Designing an antibody against a Sphingobacterium phage protein

The target is a phage protein from Sphingobacterium: MKKQNSRILDLKEVGFTDLEGNFTAINFDQKDLGNTLFKNAQSIEMDAFAKAIHTDGKAELNEVVEGELISMVQHMYQHRVSQALIETIKKIK

The starting antibody Fv, numbered sequentially along each chain, is: VH: QVQLLESGAELARPGASVKLSCKASGYTFTFYSMQWVRQRPGQGLEWIGAIDVLDGDTRYSQKFKGKATLTADTSSSTASMQLSSLASEDSAVYYCARINIFEDYWGQGTSVTVSS VL: DIQMTQSPSSLSASLGGKVTITCKANQDIYKYVAWYQHKPGKGPRLLIYYASRLASGISSRFSGSGSGRDYSFSISNLEPEDAATYYCLQGKQYPLTFGGGTKLEIK

Predicted starting complex, target first:
């Protein structure tokens, strides 16, 4: 029996977890992020991802989008913010 | 609209210190680094350093270690650069900038003049 | 540290002509290079980013290319307002580093 789960990046789930396990969300501007991704997209898949981020603050990942997204995010924000987003992306199976 | 508003011109004597400020608006200050660049008269652009404003982590060009000190105040969305032990060669225009090679925003520049 | 060697340091060209400026890095920078125009009394203006992408609001007369360590920037159909100093900037890693600049004069 085959199980399939959607791989969703939801910006509200990205944040910092302290040593006591307390989570603090990063309040991303989803429209700004979506516009930046769309302006710089290298694939049709990233175009669609960018629109979903802009509109919904969440979007489905796939292998094409994940690689492109990590490359862009690495240079988009200061290190700690970029790493929080990248680590979240890598944890989504 | 993203804006970086720099403090006014400075006139200083050799050996003094000055503190330049850069007030950010129109974006989430704590998401980005703030960078500092200078241009001496008749010279090219020089990258001074950057600060990650969320945690205060700083990076400096080797030339400016000990000369420049970068700080940030998240409550006022203001980045600052202190220049110490000023000399005539520190006379320049100093820019703050949000640079990430996808999209740049630059301040208008602050003139610093060091004269005896 | 990444060093950017920009050439030439100055040039003079005629209206309607074309110029090309180069930057060479001392290591691979994976297209993390931007090109700036700088005029006296104004802040630098981003023209090209990620080696070849035109910044928003910038004329398509400006172009960039390159990979690895070698990058080029060109201005076609030169206009009087193109007289300025141009810089490359590598954004691959800290410390960020500018090329030495190219002063362009229009005859």

All structures and binding outcomes here are computed predictions, and none is measured.

Q: Following heavy-chain T30->V/Y32->F, how does the candidate compare with the starting design?

A: Predicted binding is comparable, so the start remains the incumbent. Position 30 keeps its backbone hydrogen bond to target Q78. F32 still rests against target Y77 but loses its own backbone bond to Q78, and heavy-chain E103 nears the like-charged target D32. The tyrosine hydroxyl seems dispensable.

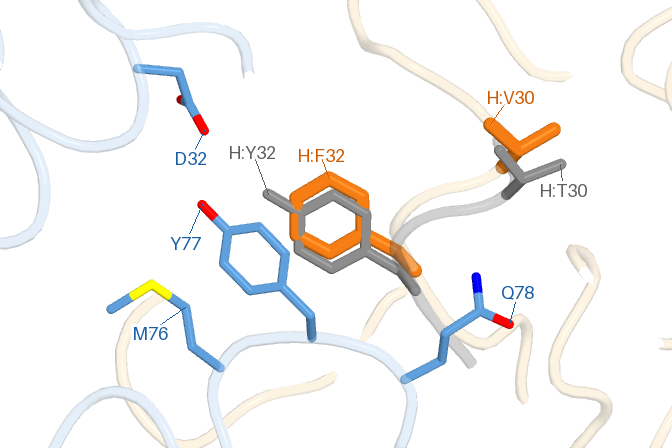
Heavy-chain T30->V/Y32->F, with old side chains gray, new ones orange, and target D32, M76, Y77 and Q78 blue. Dashes in these pictures mark polar contacts in a single prediction; the text goes by what most predictions agree on, which may be fewer bonds.

Q: Does heavy-chain L54->V improve or worsen binding?

A: It worsens predicted binding. Leucine touches target F16, and its backbone hydrogen-bonds to target Q78. With valine, the antibody cannot be placed reliably, perhaps because the shorter side chain falls short of F16.

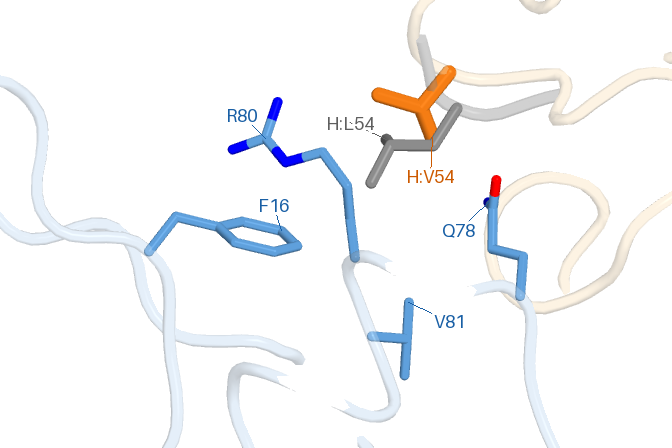
Heavy-chain L54->V beside target F16, Q78, R80 and V81.

Q: Does light-chain Y32->H push affinity up or down?

A: Neither direction, the prediction suggests. Histidine keeps tyrosine's contact with target H75 and adds a hydrogen bond to it, which may only repay the cost of shedding water. The incumbent stays.

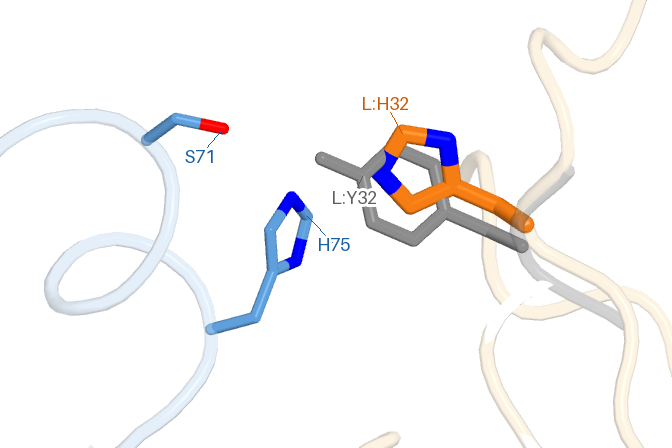
Light-chain Y32->H beside target S71 and H75.

Q: Does heavy-chain D52->S weaken binding?

A: Yes, predicted binding is far weaker. Aspartate lies against target Q78, whereas serine yields no dependable complex. That contact hardly explains so large a loss; the carboxylate may help shape CDR-H2.

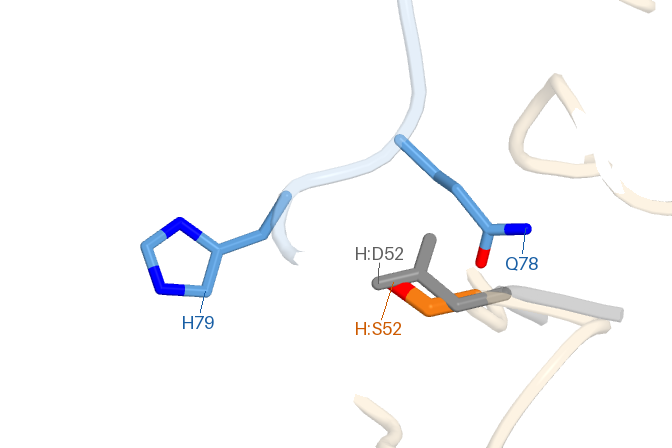
Heavy-chain D52->S near target Q78 and H79.

Q: After heavy-chain Y32->L, how does the candidate compare with the incumbent?

A: It is predicted to bind far worse. Tyrosine meets target Y77 and bonds through its backbone to target Q78, while leucine leaves the docking uncertain. Since phenylalanine is tolerated, a flat aromatic ring probably matters more than hydrophobicity alone.

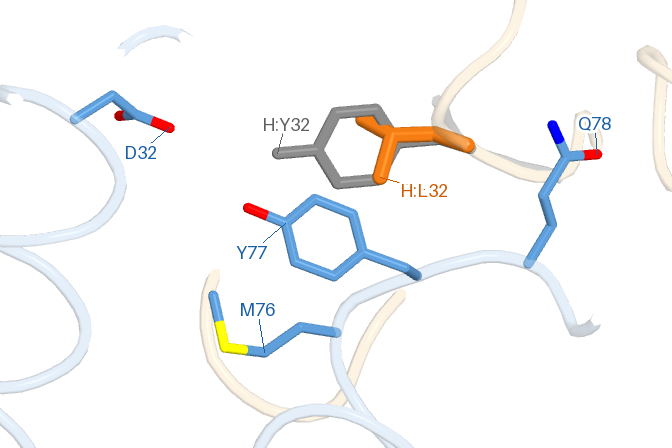
Heavy-chain Y32->L near target M76, Y77 and Q78.

Q: Can you tell whether light-chain Y32->L improves or worsens binding?

A: It improves predicted binding, and this candidate becomes the incumbent. Both residues press against target H75, so the contacts do not explain the gain. Leucine may fit that surface more comfortably than a ring does.

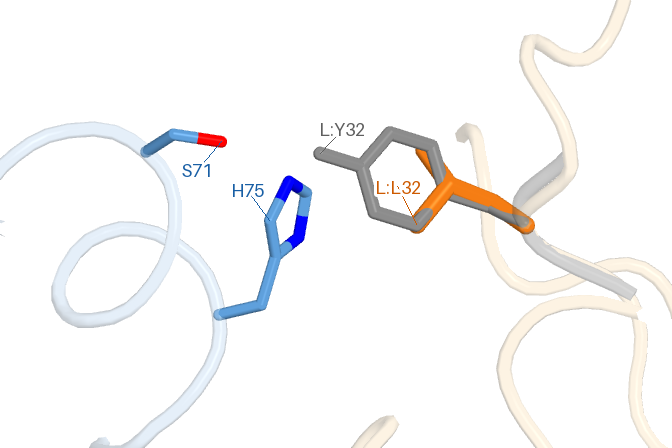
Light-chain Y32->L with target S71 and H75.

Q: Would you expect heavy-chain Y32->D/L54->I to push affinity up or down?

A: Down, and steeply, in the prediction. The old residues touch target Y77, F16 and Q78; the new pair gives no trustworthy arrangement. Losing the ring is a plausible cause, but isoleucine branches near the backbone as valine does and may also contribute.

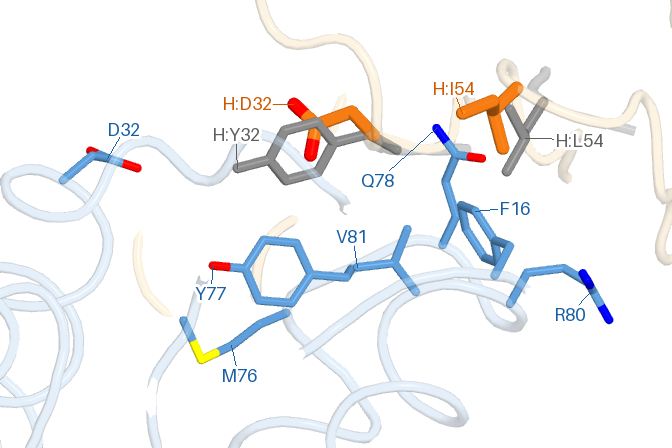
Heavy-chain Y32->D/L54->I with target F16, Y77 and Q78.

Q: Does light-chain S56->Q weaken binding?

A: No, modelled binding looks unaffected. Serine has no lasting target contact in this comparison, and glutamine only grazes target K39, apparently too lightly to matter. The swap is dropped.

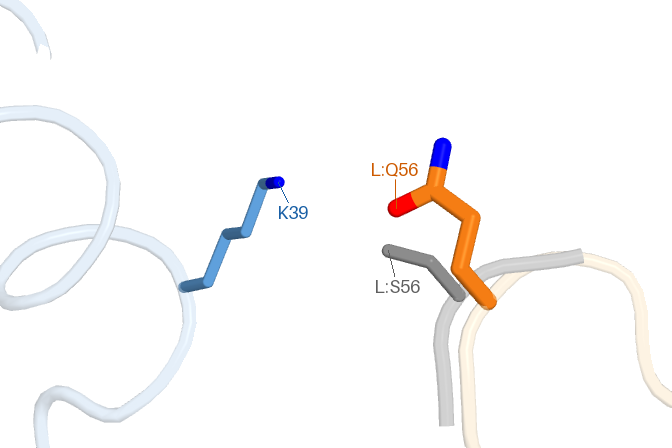
Light-chain S56->Q beside target K39.

Q: Following heavy-chain Y32->S/light-chain L32->Q, how does binding compare with the incumbent's?

A: It is predicted to be far worse. Tyrosine against target Y77 and leucine against target H75 both give way to polar residues, and no reliable complex emerges. Lost nonpolar packing is a likely reason, though neither swap can be singled out.

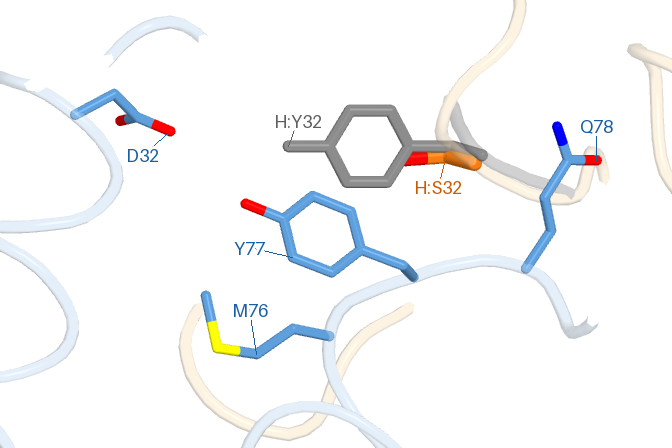
Heavy-chain Y32->S near target M76, Y77 and Q78.

Q: Does heavy-chain D52->A/light-chain Y50->D improve or worsen binding?

A: It greatly worsens predicted binding. Alanine still touches target Q78, but light-chain position 50 stops brushing target Q42, and light-chain Y49 loses its packing against target N40. A new salt bridge from heavy-chain E103 to target K39 does not compensate. Either swap could be responsible, although the earlier serine result casts suspicion on removing D52.

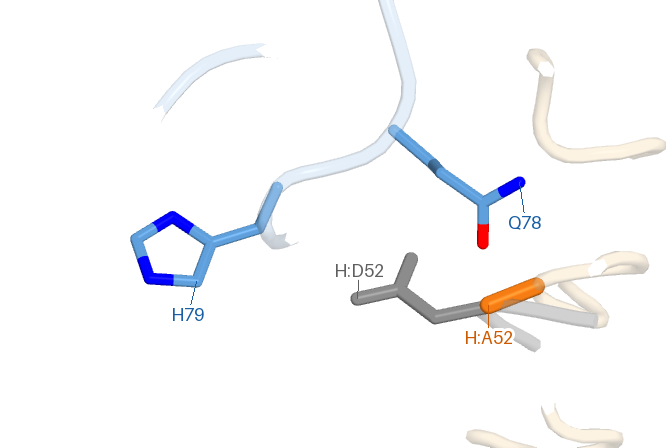
Heavy-chain D52->A beside target Q78 and H79.

Q: Which way does heavy-chain Y32->H push affinity?

A: Down, by prediction. Histidine keeps the contact with target Y77 and even adds a hydrogen bond to the backbone of target M76. The loss is milder than with leucine, suggesting that this smaller, more polar ring partly replaces tyrosine's.

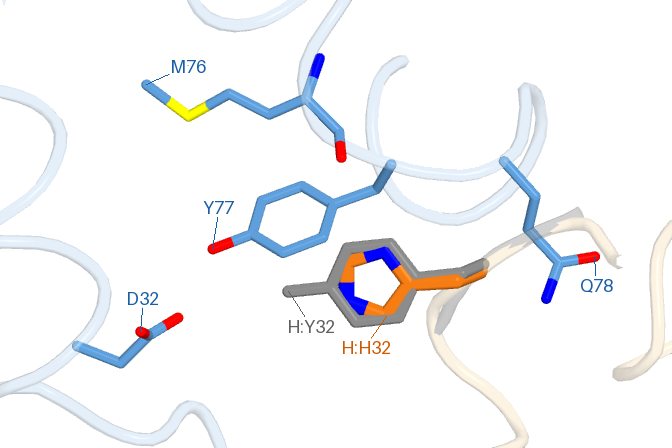
Heavy-chain Y32->H with target M76, Y77 and Q78.

Q: Does heavy-chain F31->N weaken binding?

A: No, it greatly strengthens predicted binding, giving a new incumbent. Asparagine gives up phenylalanine's packing against target I26 and F28, but retains the contact with target Y77 and the backbone-to-backbone bond with target Q78. Both N31 and heavy-chain T28 now hydrogen-bond to the backbone of target N27. The small amide probably lets CDR-H1 settle against polar backbone groups that a phenyl ring cannot satisfy.

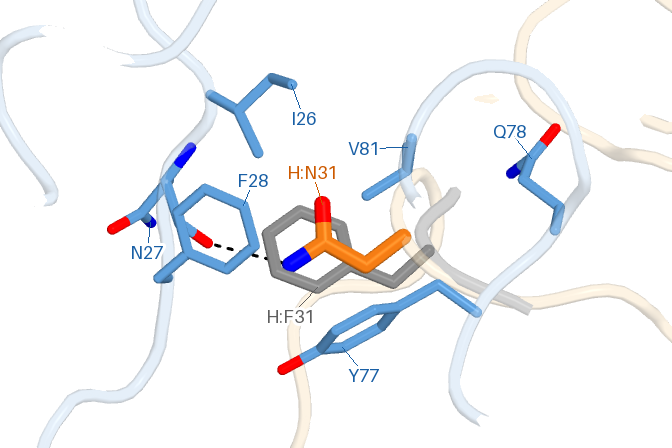
Heavy-chain F31->N near target I26, N27, F28, Y77 and Q78.

Q: With heavy-chain L54->W, how does the candidate compare with the incumbent?

A: It is predicted to bind comparably, so leucine stays. Tryptophan keeps target F16 and Q78 and trades target R80 for T24 and I26. Heavy-chain T30 and Y32 lose their backbone bonds to Q78, which may cancel any benefit from the broader packing.

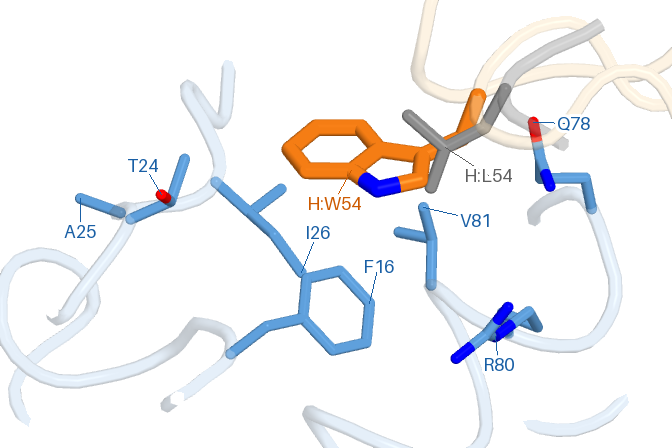
Heavy-chain L54->W near target F16, T24, I26, Q78 and R80.

Q: Can you tell whether light-chain V33->L improves or worsens binding?

A: Neither; the prediction looks neutral. Neither side chain keeps contact with the target, and valine is retained.

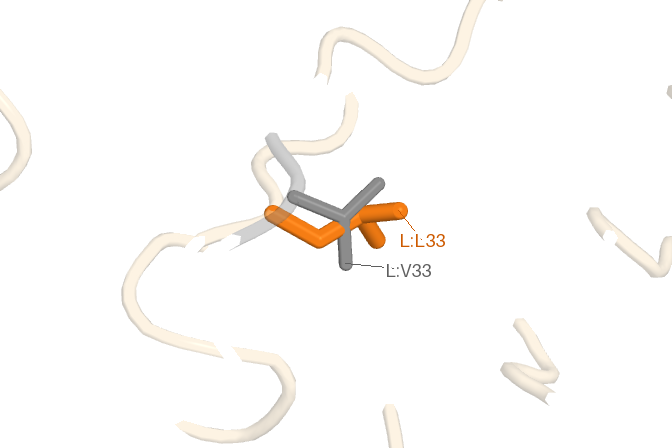
Light-chain V33->L, with no target residue close enough to draw.

Q: In your view, does heavy-chain I101->L/light-chain L96->W push affinity up or down?

A: Predicted affinity goes up, and both swaps enter the incumbent. L101 keeps isoleucine's contact with target H75 and adds a backbone-to-backbone hydrogen bond to it. Moving the side-chain branch outward may let CDR-H3 approach more closely. Light-chain position 96 has no persistent target contact before or after, but could act indirectly, so the credit belongs to the pair.

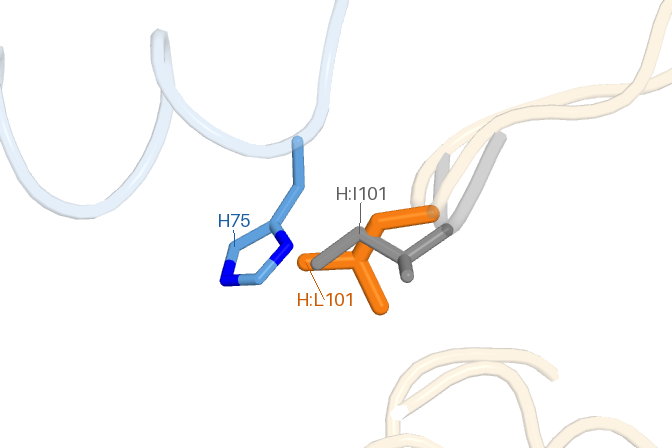
Heavy-chain I101->L beside target H75.

Q: Does heavy-chain N31->T/D55->L weaken binding?

A: Yes, predicted binding falls. Threonine keeps target Y77 and Q78 and adds V81, while position 55 touches target R80 either way. Heavy-chain Y32 gains contact with target M76, and heavy-chain D52 bonds to the backbone of target H79. However, heavy-chain positions 28 and 31 lose their hydrogen bonds to target N27, and heavy-chain L54 leaves R80. Those lost bonds may outweigh the gains, though the swaps are not tested separately.

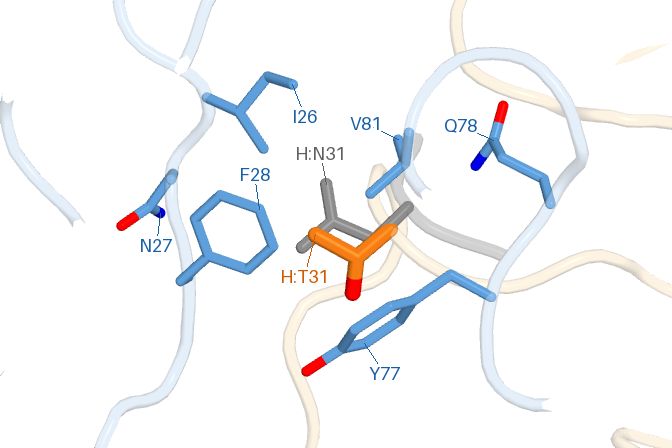
Heavy-chain N31->T near target N27, Y77, Q78 and V81.

Q: Following heavy-chain E103->T, how does the candidate compare with the incumbent?

A: Computed binding is comparable, and glutamate stays. Threonine removes a negative charge near target D32 but finds no stable contact of its own, which suggests the repulsion costs little.

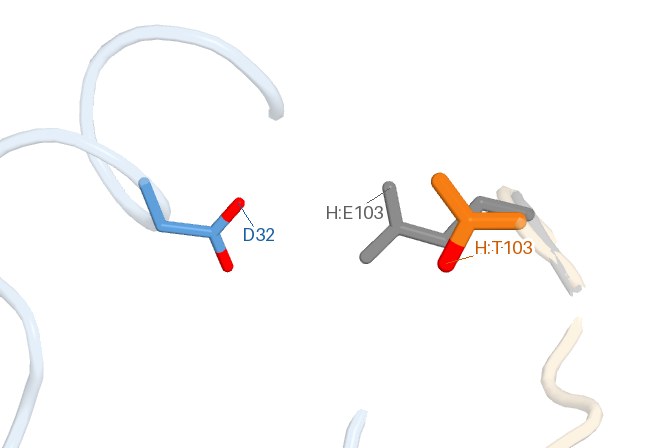
Heavy-chain E103->T beside target D32.

The best design carries heavy-chain F31->N/I101->L and light-chain Y32->L/L96->W. Its interface is modelled with confidence, and it is predicted to bind far better than the start.

Its sequence is: VH: QVQLLESGAELARPGASVKLSCKASGYTFTNYSMQWVRQRPGQGLEWIGAIDVLDGDTRYSQKFKGKATLTADTSSSTASMQLSSLASEDSAVYYCARINLFEDYWGQGTSVTVSS VL: DIQMTQSPSSLSASLGGKVTITCKANQDIYKLVAWYQHKPGKGPRLLIYYASRLASGISSRFSGSGSGRDYSFSISNLEPEDAATYYCLQGKQYPWTFGGGTKLEIK

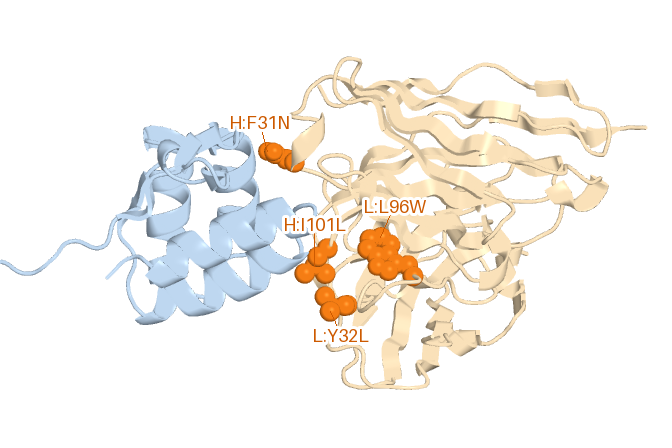
The final complex, with the target pale blue, the binder pale orange, and side chains that differ from the start as orange spheres.

The predictions favor a binder that grips the target's H75 to Q78 stretch and reaches the backbone of target N27. On the heavy chain, that means asparagine at 31 to bond to N27 alongside T28, a six-membered aromatic ring at 32 against Y77, aspartate at 52 beside Q78, and a hydrophobic side chain with at least leucine's reach at 54 against target F16. In CDR-H3, leucine at 101 meets H75 and is favored together with light-chain W96. Heavy-chain N100 and F102 also hold target M76, though neither is varied.

On the light chain, the predictions prefer leucine at 32 against target H75, while the untested Y49 and R53 hydrogen-bond to target N40. They disfavor losing the heavy-chain ring at 32, replacing heavy-chain D52, or shortening heavy-chain L54. Extra bulk, added hydrogen bonds and the removal of a nearby like charge do not by themselves ensure better predicted binding.